# Notes on a minibinder for an alphaproteobacterial thioesterase

The surface covered here is a run of strand and loop on the target, a thioesterase from Alphaproteobacteria. Its Leu83, Pro84, Gly85, Asp86 and Leu87 lie along one side, and its Asp110, Pro111, Cys112, Thr113 and Asp114 along the other, with Met23 close by. The patch mixes greasy side chains with acidic ones. The binder is a small helical protein that lays two helices, its third and fourth, across this patch. Alanines and leucines supply much of the packing, and lysines face the acids.

Every structure and every ranking below is a computed estimate, and only experiment could confirm the binding.

Target sequence: MSEKMVVSPLQRFADFTVSYQGMFYPMETDHMGHANVRYYSRVFNESAYFTFTTVGITPNYMRKNNRGMAAITENYEYKREILPGDLIQVRSCLINFTPKSLHVWAVMIDPCTDEICSINDQICVSLDTIKRKSVPWPKKIFENGRKMIRSRPKIQ

Starting binder sequence: SELIKEVEQEIAKALELLKQGPEFMKDPELFKKFAEAKQKAANKKAELATYFHKNKDKMSEEEKREYAEALERLLRQLKEIKRRHKEALNAANQ

Computed backbone of the complex, before any changes:
Amino acid sequence: MSEKMVVSPLQRFADFTVSYQGMFYPMETDHMGHANVRYYSRVFNESAYFTFTTVGITPNYMRKNNRGMAAITENYEYKREILPGDLIQVRSCLINFTPKSLHVWAVMIDPCTDEICSINDQICVSLDTIKRKSVPWPKKIFENGRKMIRSRPKIQ
Amino acid sequence: SELIKEVEQEIAKALELLKQGPEFMKDPELFKKFAEAKQKAANKKAELATYFHKNKDKMSEEEKREYAEALERLLRQLKEIKRRHKEALNAANQ
């Protein structure tokens, strides 16, 4: 008899950025007592900002250079409920990087149960906050971003 | 091993709190203890899994089976906590 070892999501994504860790509090529940969509949106948006820092898109860079980030496309998948008091961890990576945009992929995992709770991806553009227009990344950021691209994970 | 026992101890704490029924979640101190027990269990389980995966090439087939069975048992127990937690929430809303 052999026992099949299944690779857990935490192991599968061990080298992804840990872009958020937290506990779900009751204040963000829906009428069923579960996490509402605003909770997912807040967590994944905060996660994206941590992911930006891996290529040099930091709050300091954005303030000093009059730059911002705008999400132009967001996709969410909801796979398992999150209950008050549950822990969550988000792992993220870049799946594309163009001269003016990037594409973040992120997975929300319950570290207690090793279950995927939600998946998000976002296409975000570089903005000049004074001119209110998209603007190319600096060369260094673009080069860093191109080096960090991974294939989009498949989740059944 | 000692780490497995530590995870089991934290799981037992979480289960004991769930036995108090659905009202424990409205008591901030009991809710905090429940969350802390789950946090400690998750952290220690991750530590155990890391140890196993780093060292499994040096383990006998029996040792590998023992670790795999322990990790699967701990995971089942943590999933049972989530199941009972959901039941308590549903009962509180009735």
């Amino acid at each position: 008899m052999s026992e099949k070892m299944v690779v857990s999501p935490l192991q599968r994504f061990a080298d992804f950025t840990v872009s958020y860790q937290g506990m779900f509090y009751p204040m963000e529940t829906d009428h069923m007592g579960h996490a509402n969509v605003r909770y997912y949106s807040r967590v994944f948006n905060e996660s994206a900002y941590f992911t930006f820092t891996t290529v040099g898109i930091t709050p300091n860079y954005m303030r000093k250079n009059n730059r911002g980030m705008a999400a132009i496309t967001e996709n969410y998948e909801y796979k398992r409920e999150i209950l008050p008091g549950d822990l969550i961890q988000v792992r993220s990576c870049l799946i594309n990087f163009t001269p003016k945009s990037l594409h973040v992929w992120a997975v929300m995992i319950d570290p207690c149960t090793d279950e995927i709770c939600s998946i998000n991806d976002q296409i975000c553009v570089s903005l000049d906050t004074i001119k209110r227009k998209s603007v190319p990344w600096p060369k260094k950021i673009f080069e860093n971003g191109r080096k960090m691209i991974r294939s989009r994970p498949k989740i059944q | 091993s000692e780490l497995i026992k530590e995870v089991e101890q934290e799981i037992a704490k979480a289960l004991e709190l769930l036995k108090q029924g659905p009202e424990f979640m409205k008591d901030p101190e009991l809710f905090k203890k429940f969350a802390e027990a789950k946090q400690k269990a998750a952290n220690k389980k991750a530590e155990l899994a890391t140890y196993f995966h780093k060292n499994k090439d040096k383990m006998s087939e029996e040792e590998k089976r023992e670790y795999a069975e322990a990790l699967e048992r701990l995971l089942r127990q943590l999933k049972e906590i989530k199941r009972r937690h959901k039941e308590a929430l549903n009962a509180a809303n009735q």

The starting binder is the first template. Each mutant is compared with the current template, and replaces it only where the text says so.

## Arg65→Gln

This mutant ranks level with the template, which stays. Residue 65 is on helix 4 of the binder, at the fringe of the interface. Arg65 only grazes the target's Glu3, and Gln65 only grazes the target's Met1. The substitution removes a positive charge, but the charge had no firm partner in the model, which probably explains why so little changes.

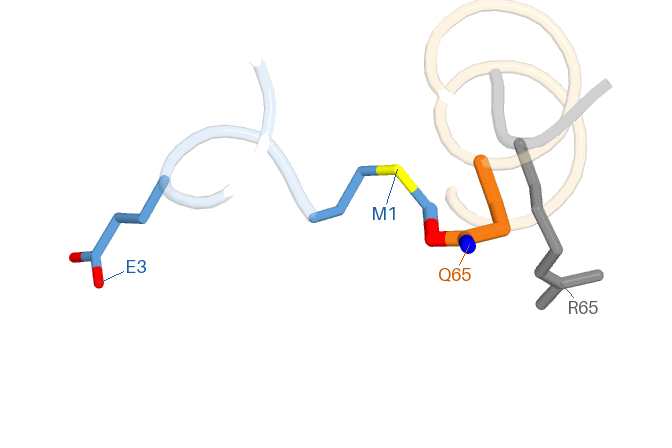
Arg65→Gln on the binder, with the old side chain in gray, the new one in orange and the target's Met1 and Glu3 in blue. Here and below, any dashes link polar atoms that lie close in one sampled model; the discussion ignores those that don't recur across predictions.

## Leu75→Asn

This mutant ranks far worse, and the template stays. Leu75, on helix 4, packs against the target's Thr113 and Asp114. With Asn75 the model no longer places the residue reliably, so no replacement contacts can be read. Asparagine is smaller and polar, and the likely cost is the loss of a greasy side chain from a packed position.

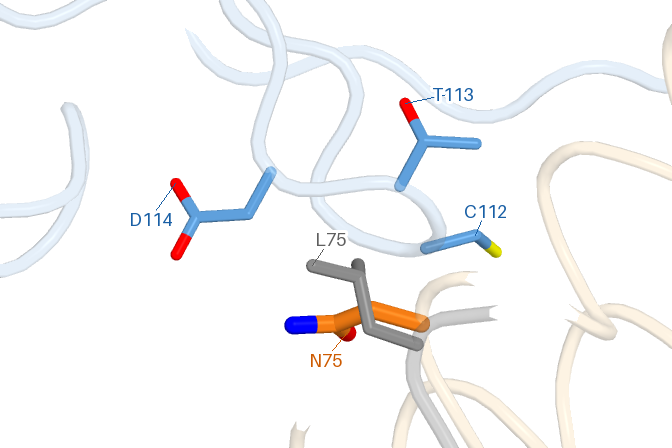
Leu75→Asn on the binder, beside the target's Cys112, Thr113 and Asp114.

## Gln39→Asn

The ranking is essentially unchanged, and the template is kept. Gln39, on helix 3, packs on the target's Leu87, and the shorter Asn39 does the same. Elsewhere, binder Lys38 loses its hydrogen bond to the backbone of Gly85 and Ala42 loses its packing on Pro111, while binder Asn93 gains a hydrogen bond to the backbone of Met32. Both side chains are polar amides, so keeping the Leu87 contact may be what holds the ranking steady.

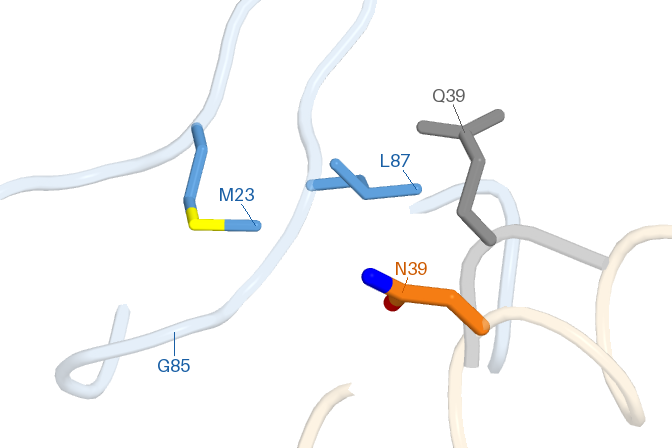
Gln39→Asn on the binder, beside the target's Met23, Gly85 and Leu87.

## Ala42→Ser

The mutant and the template are about equal, so the template remains. Ala42 sits on helix 3 against the target's Pro111 and Cys112. Ser42 still packs on Cys112, and its hydroxyl makes a hydrogen bond to the backbone of Pro111. Serine is only slightly larger than alanine, and the new polar contact seems to bring no clear predicted gain.

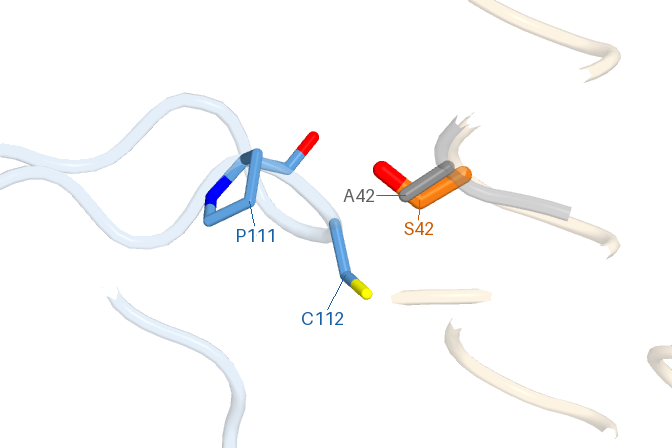
Ala42→Ser on the binder, beside the target's Pro111 and Cys112.

## Lys79→Glu

This substitution ranks far worse and is not carried forward. Lys79, on helix 4, packs on the target's Thr113 and Glu115. Glu79 reverses the charge, and the model gives no trustworthy placement for it. A plausible reason is repulsion: the new negative charge would sit near Glu115 in a region of the target already rich in acids.

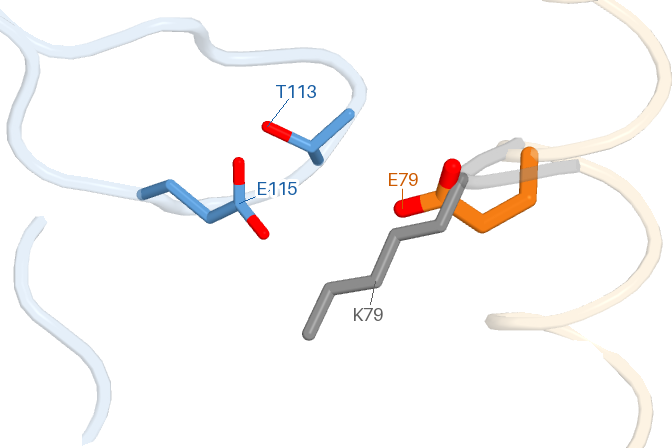
Lys79→Glu on the binder, beside the target's Thr113 and Glu115.

## Ala42→Met

Again there is no real difference in rank, and the template stays. Met42 packs on the same two target residues as Ala42, Pro111 and Cys112. Around it, Lys38 loses its hydrogen bond to the backbone of Gly85, Lys45 its salt bridge with Asp114, and Leu75 its packing on Asp114. The larger greasy side chain is tolerated, and any benefit from its size may be offset by these losses nearby.

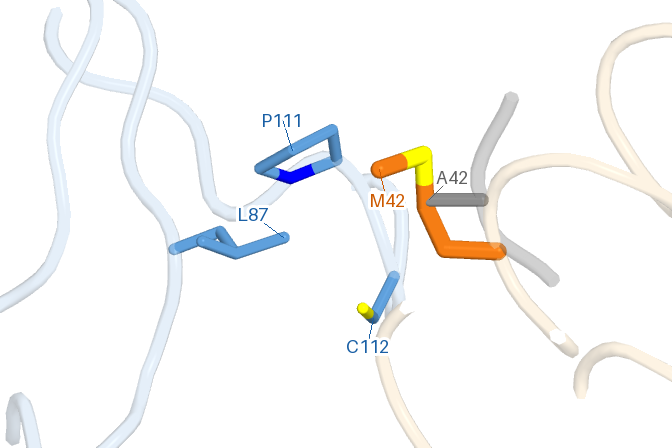
Ala42→Met on the binder, beside the target's Leu87, Pro111 and Cys112.

## Leu78→Gln

This mutant ranks worse than the template, which is retained. Leu78, on helix 4, packs on the target's Cys112. Gln78 is similar in length but polar, and its position is not predicted with confidence. The result fits a site that prefers a greasy side chain, as at the neighboring Leu75.

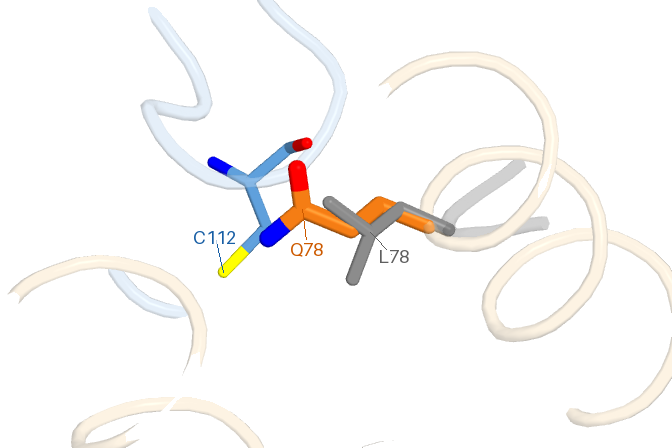
Leu78→Gln on the binder, beside the target's Cys112.

## Lys86→His

This mutant ranks better and becomes the new template. Lys86, near the end of helix 4, packs on the target's Glu81 and forms a salt bridge with it. His86 instead packs on Leu83 and hydrogen-bonds to Asp86 of the target. An aromatic ring that is also polar can plausibly serve a greasy residue and an acid together.

The binder also shifts on the surface. Lys38 now packs on Leu87, Asn43 hydrogen-bonds to Gln21 and Ala46 packs on Leu10. In exchange, Phe31 leaves Gly85, Lys38 loses its salt bridge with Asp86 and Ala42 leaves Cys112. The gain cannot be assigned to the histidine's own contacts alone.

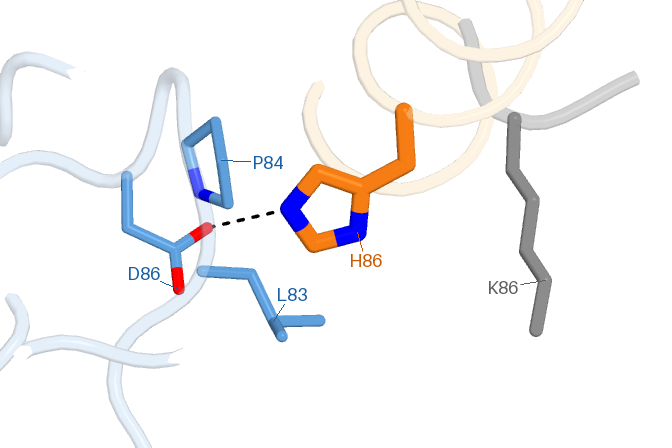
Lys86→His on the binder, with the old binder laid onto the new pose, beside the target's Leu83, Pro84 and Asp86.

## Lys79→Thr

Here the rank barely moves, and the template with His86 stays. Lys79 packs on the target's Thr113 in this template, and Thr79 keeps that contact. Some contacts on helix 3 disappear: Asn43 with Gln21, His53 with Gln11, and Lys54 with Asp15. Unlike glutamate, threonine adds no negative charge, which may be why this position accepts it.

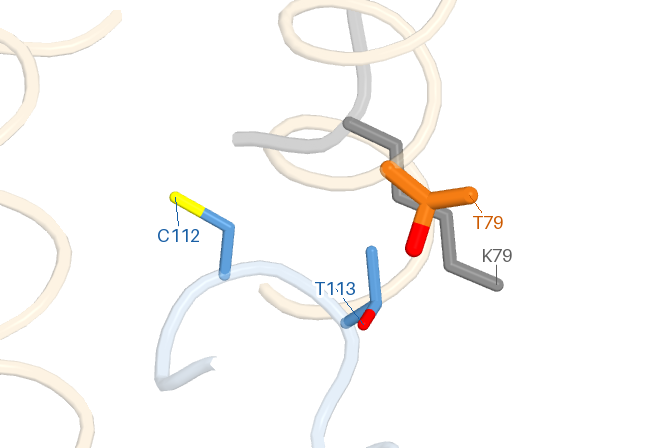
Lys79→Thr on the binder, beside the target's Cys112 and Thr113.

## Thr50→Ser

This mutant ranks better and is the next template. The local contacts do not explain it. Thr50, on helix 3, packs on the target's Ala14 and hydrogen-bonds to its Arg91, whereas Ser50 comes only marginally near Gln11.

The pose shifts again. Phe31 gains packing on Met23 and Gly85, and Ala42 regains Cys112, while Asn43 loses Gln21, Ala46 loses Leu10 and His53 loses Ala14. The improvement may come from this rearrangement, but the contacts do not settle the matter.

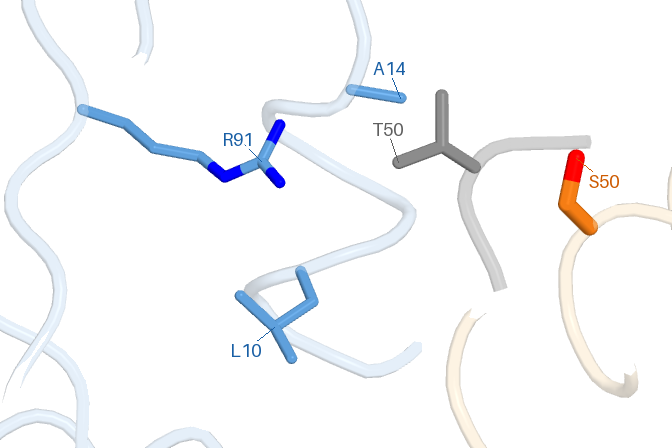
Thr50→Ser on the binder, beside the target's Leu10, Ala14 and Arg91.

## Leu89→Ile

The ranking holds level, and the template is unchanged. Leu89, near the end of helix 4, packs on the target's Leu83 and Pro84. Ile89 keeps Leu83 but not Pro84, and Lys38 loses its packing on Leu87. The two side chains are equally greasy and alike in size, which probably accounts for the small effect.

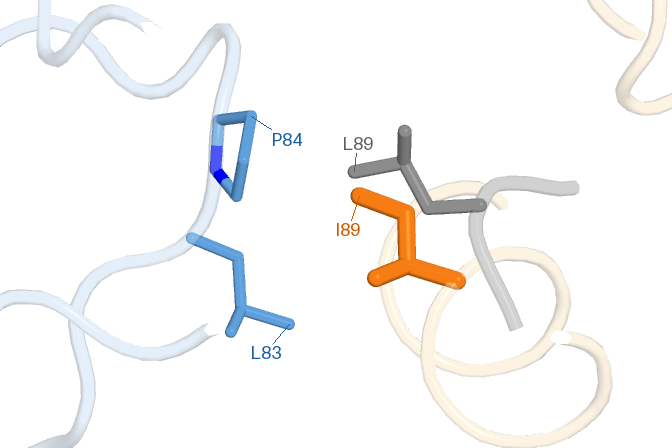
Leu89→Ile on the binder, beside the target's Leu83 and Pro84.

## Asn43→Phe

This mutant ranks far better and becomes the template. In the previous template, Asn43 on helix 3 has no lasting contact with the target. Phe43 packs on Gln21, Gly22, Leu87 and Pro111, so a large aromatic side chain now fills a place where a small polar one did little.

The pose moves with it. Gln39 packs on Met23, Ala46 returns to Leu10, and Ser50 hydrogen-bonds to the backbone of Leu10. Phe31 leaves Met23 and Gly85, and Lys38 leaves Cys112. The broad new packing of Phe43 is the likeliest source of the predicted gain.

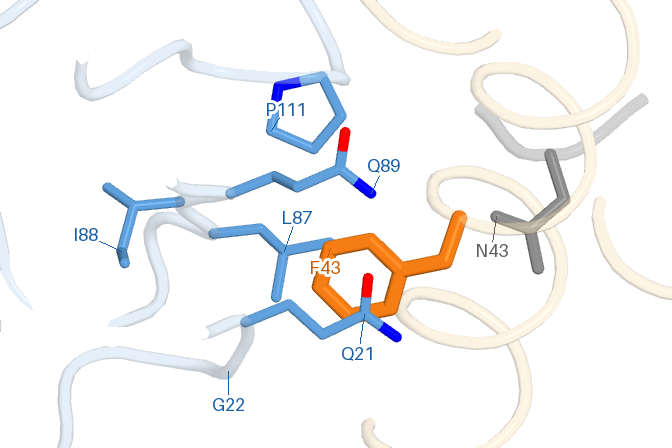
Asn43→Phe on the binder, beside the target's Gln21, Gly22, Leu87, Ile88, Gln89 and Pro111.

## Lys45→Ile

This mutant ranks worse, and the template with Phe43 stays. Lys45, on helix 3, forms a salt bridge with the target's Asp114 and a hydrogen bond to the backbone of Pro111. Ile45 can do neither, and has only a faint contact with Pro111. Phe52 gains packing on Gln11, but Ser50 loses the backbone of Leu10 and Leu75 loses Thr113. Losing a positive charge opposite an acid is the simplest explanation.

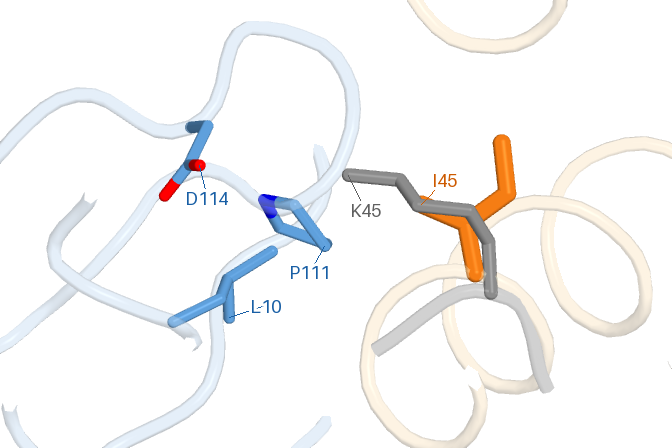
Lys45→Ile on the binder, beside the target's Leu10, Pro111 and Asp114.

## Leu89→Phe

Rank is about the same as the template's, and the template stays. Leu89 now lies only loosely against the target's Pro84, and Phe89 packs on it more firmly. Meanwhile Lys45 loses its salt bridge with Asp114, Ser50 its hydrogen bond to the backbone of Leu10, and Leu75 its packing on Asp114. The better local packing may simply be cancelled by those losses.

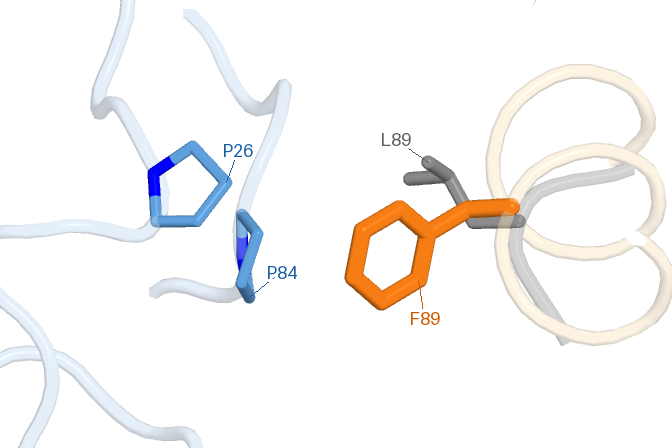
Leu89→Phe on the binder, beside the target's Pro26 and Pro84.

## Phe43→Ile

This mutant ranks far worse, and the template stays. Phe43 packs on the target's Gln21, Gly22, Leu87 and Pro111, while Ile43 keeps no lasting contact with any of them. The pose shifts: Phe31 returns to Met23 and Gly85 and Ala42 to Cys112, but Lys38 leaves Leu87, Gln39 leaves Met23 and Ala46 leaves Leu10. Isoleucine is greasy too, so greasiness alone does not seem to be enough here; the size or the aromatic ring of phenylalanine appears to matter.

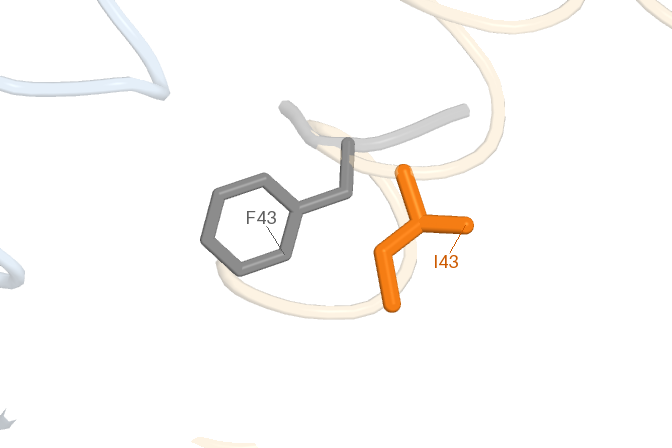
Phe43→Ile on the binder, with the old binder laid onto the new pose and no target residue close enough to be drawn.

## The best design

The best design overall is the template that carries Lys86→His, Thr50→Ser and Asn43→Phe. It ranks far better than the starting binder, and its interface is predicted with confidence.

Best binder sequence: SELIKEVEQEIAKALELLKQGPEFMKDPELFKKFAEAKQKAAFKKAELASYFHKNKDKMSEEEKREYAEALERLLRQLKEIKRRHHEALNAANQ

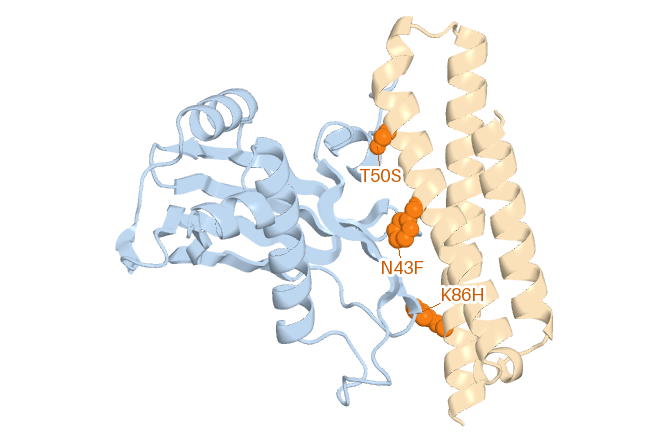
The whole final complex, with the target in pale blue, the binder in pale orange and the side chains that differ from the start as orange spheres.

## What this target wants from a binder

The predictions favor a large aromatic side chain at binder position 43, set against the target's Gln21, Gly22, Leu87 and Pro111. Phenylalanine ranks far above both asparagine and isoleucine there, the clearest lesson of the series.

On helix 4, positions 75 and 78 favor leucine against the stretch from Cys112 to Asp114, and the polar amides tried there rank lower. Position 89 is more forgiving, with leucine, isoleucine and phenylalanine about equal.

Charge matters opposite the target's acids. Lysine is favored over isoleucine at position 45, where it meets Asp114. At position 79 lysine or threonine will do, but glutamate should be avoided. Lys82 keeps salt bridges with Asp86 and Asp110 in the best design, though no substitution tests it.

Histidine at 86 and serine at 50 are also favored, but each arrives with a shift in pose, so the reasons remain uncertain. Positions 39, 42 and 65 tolerate the changes tried and offer little predicted gain from them.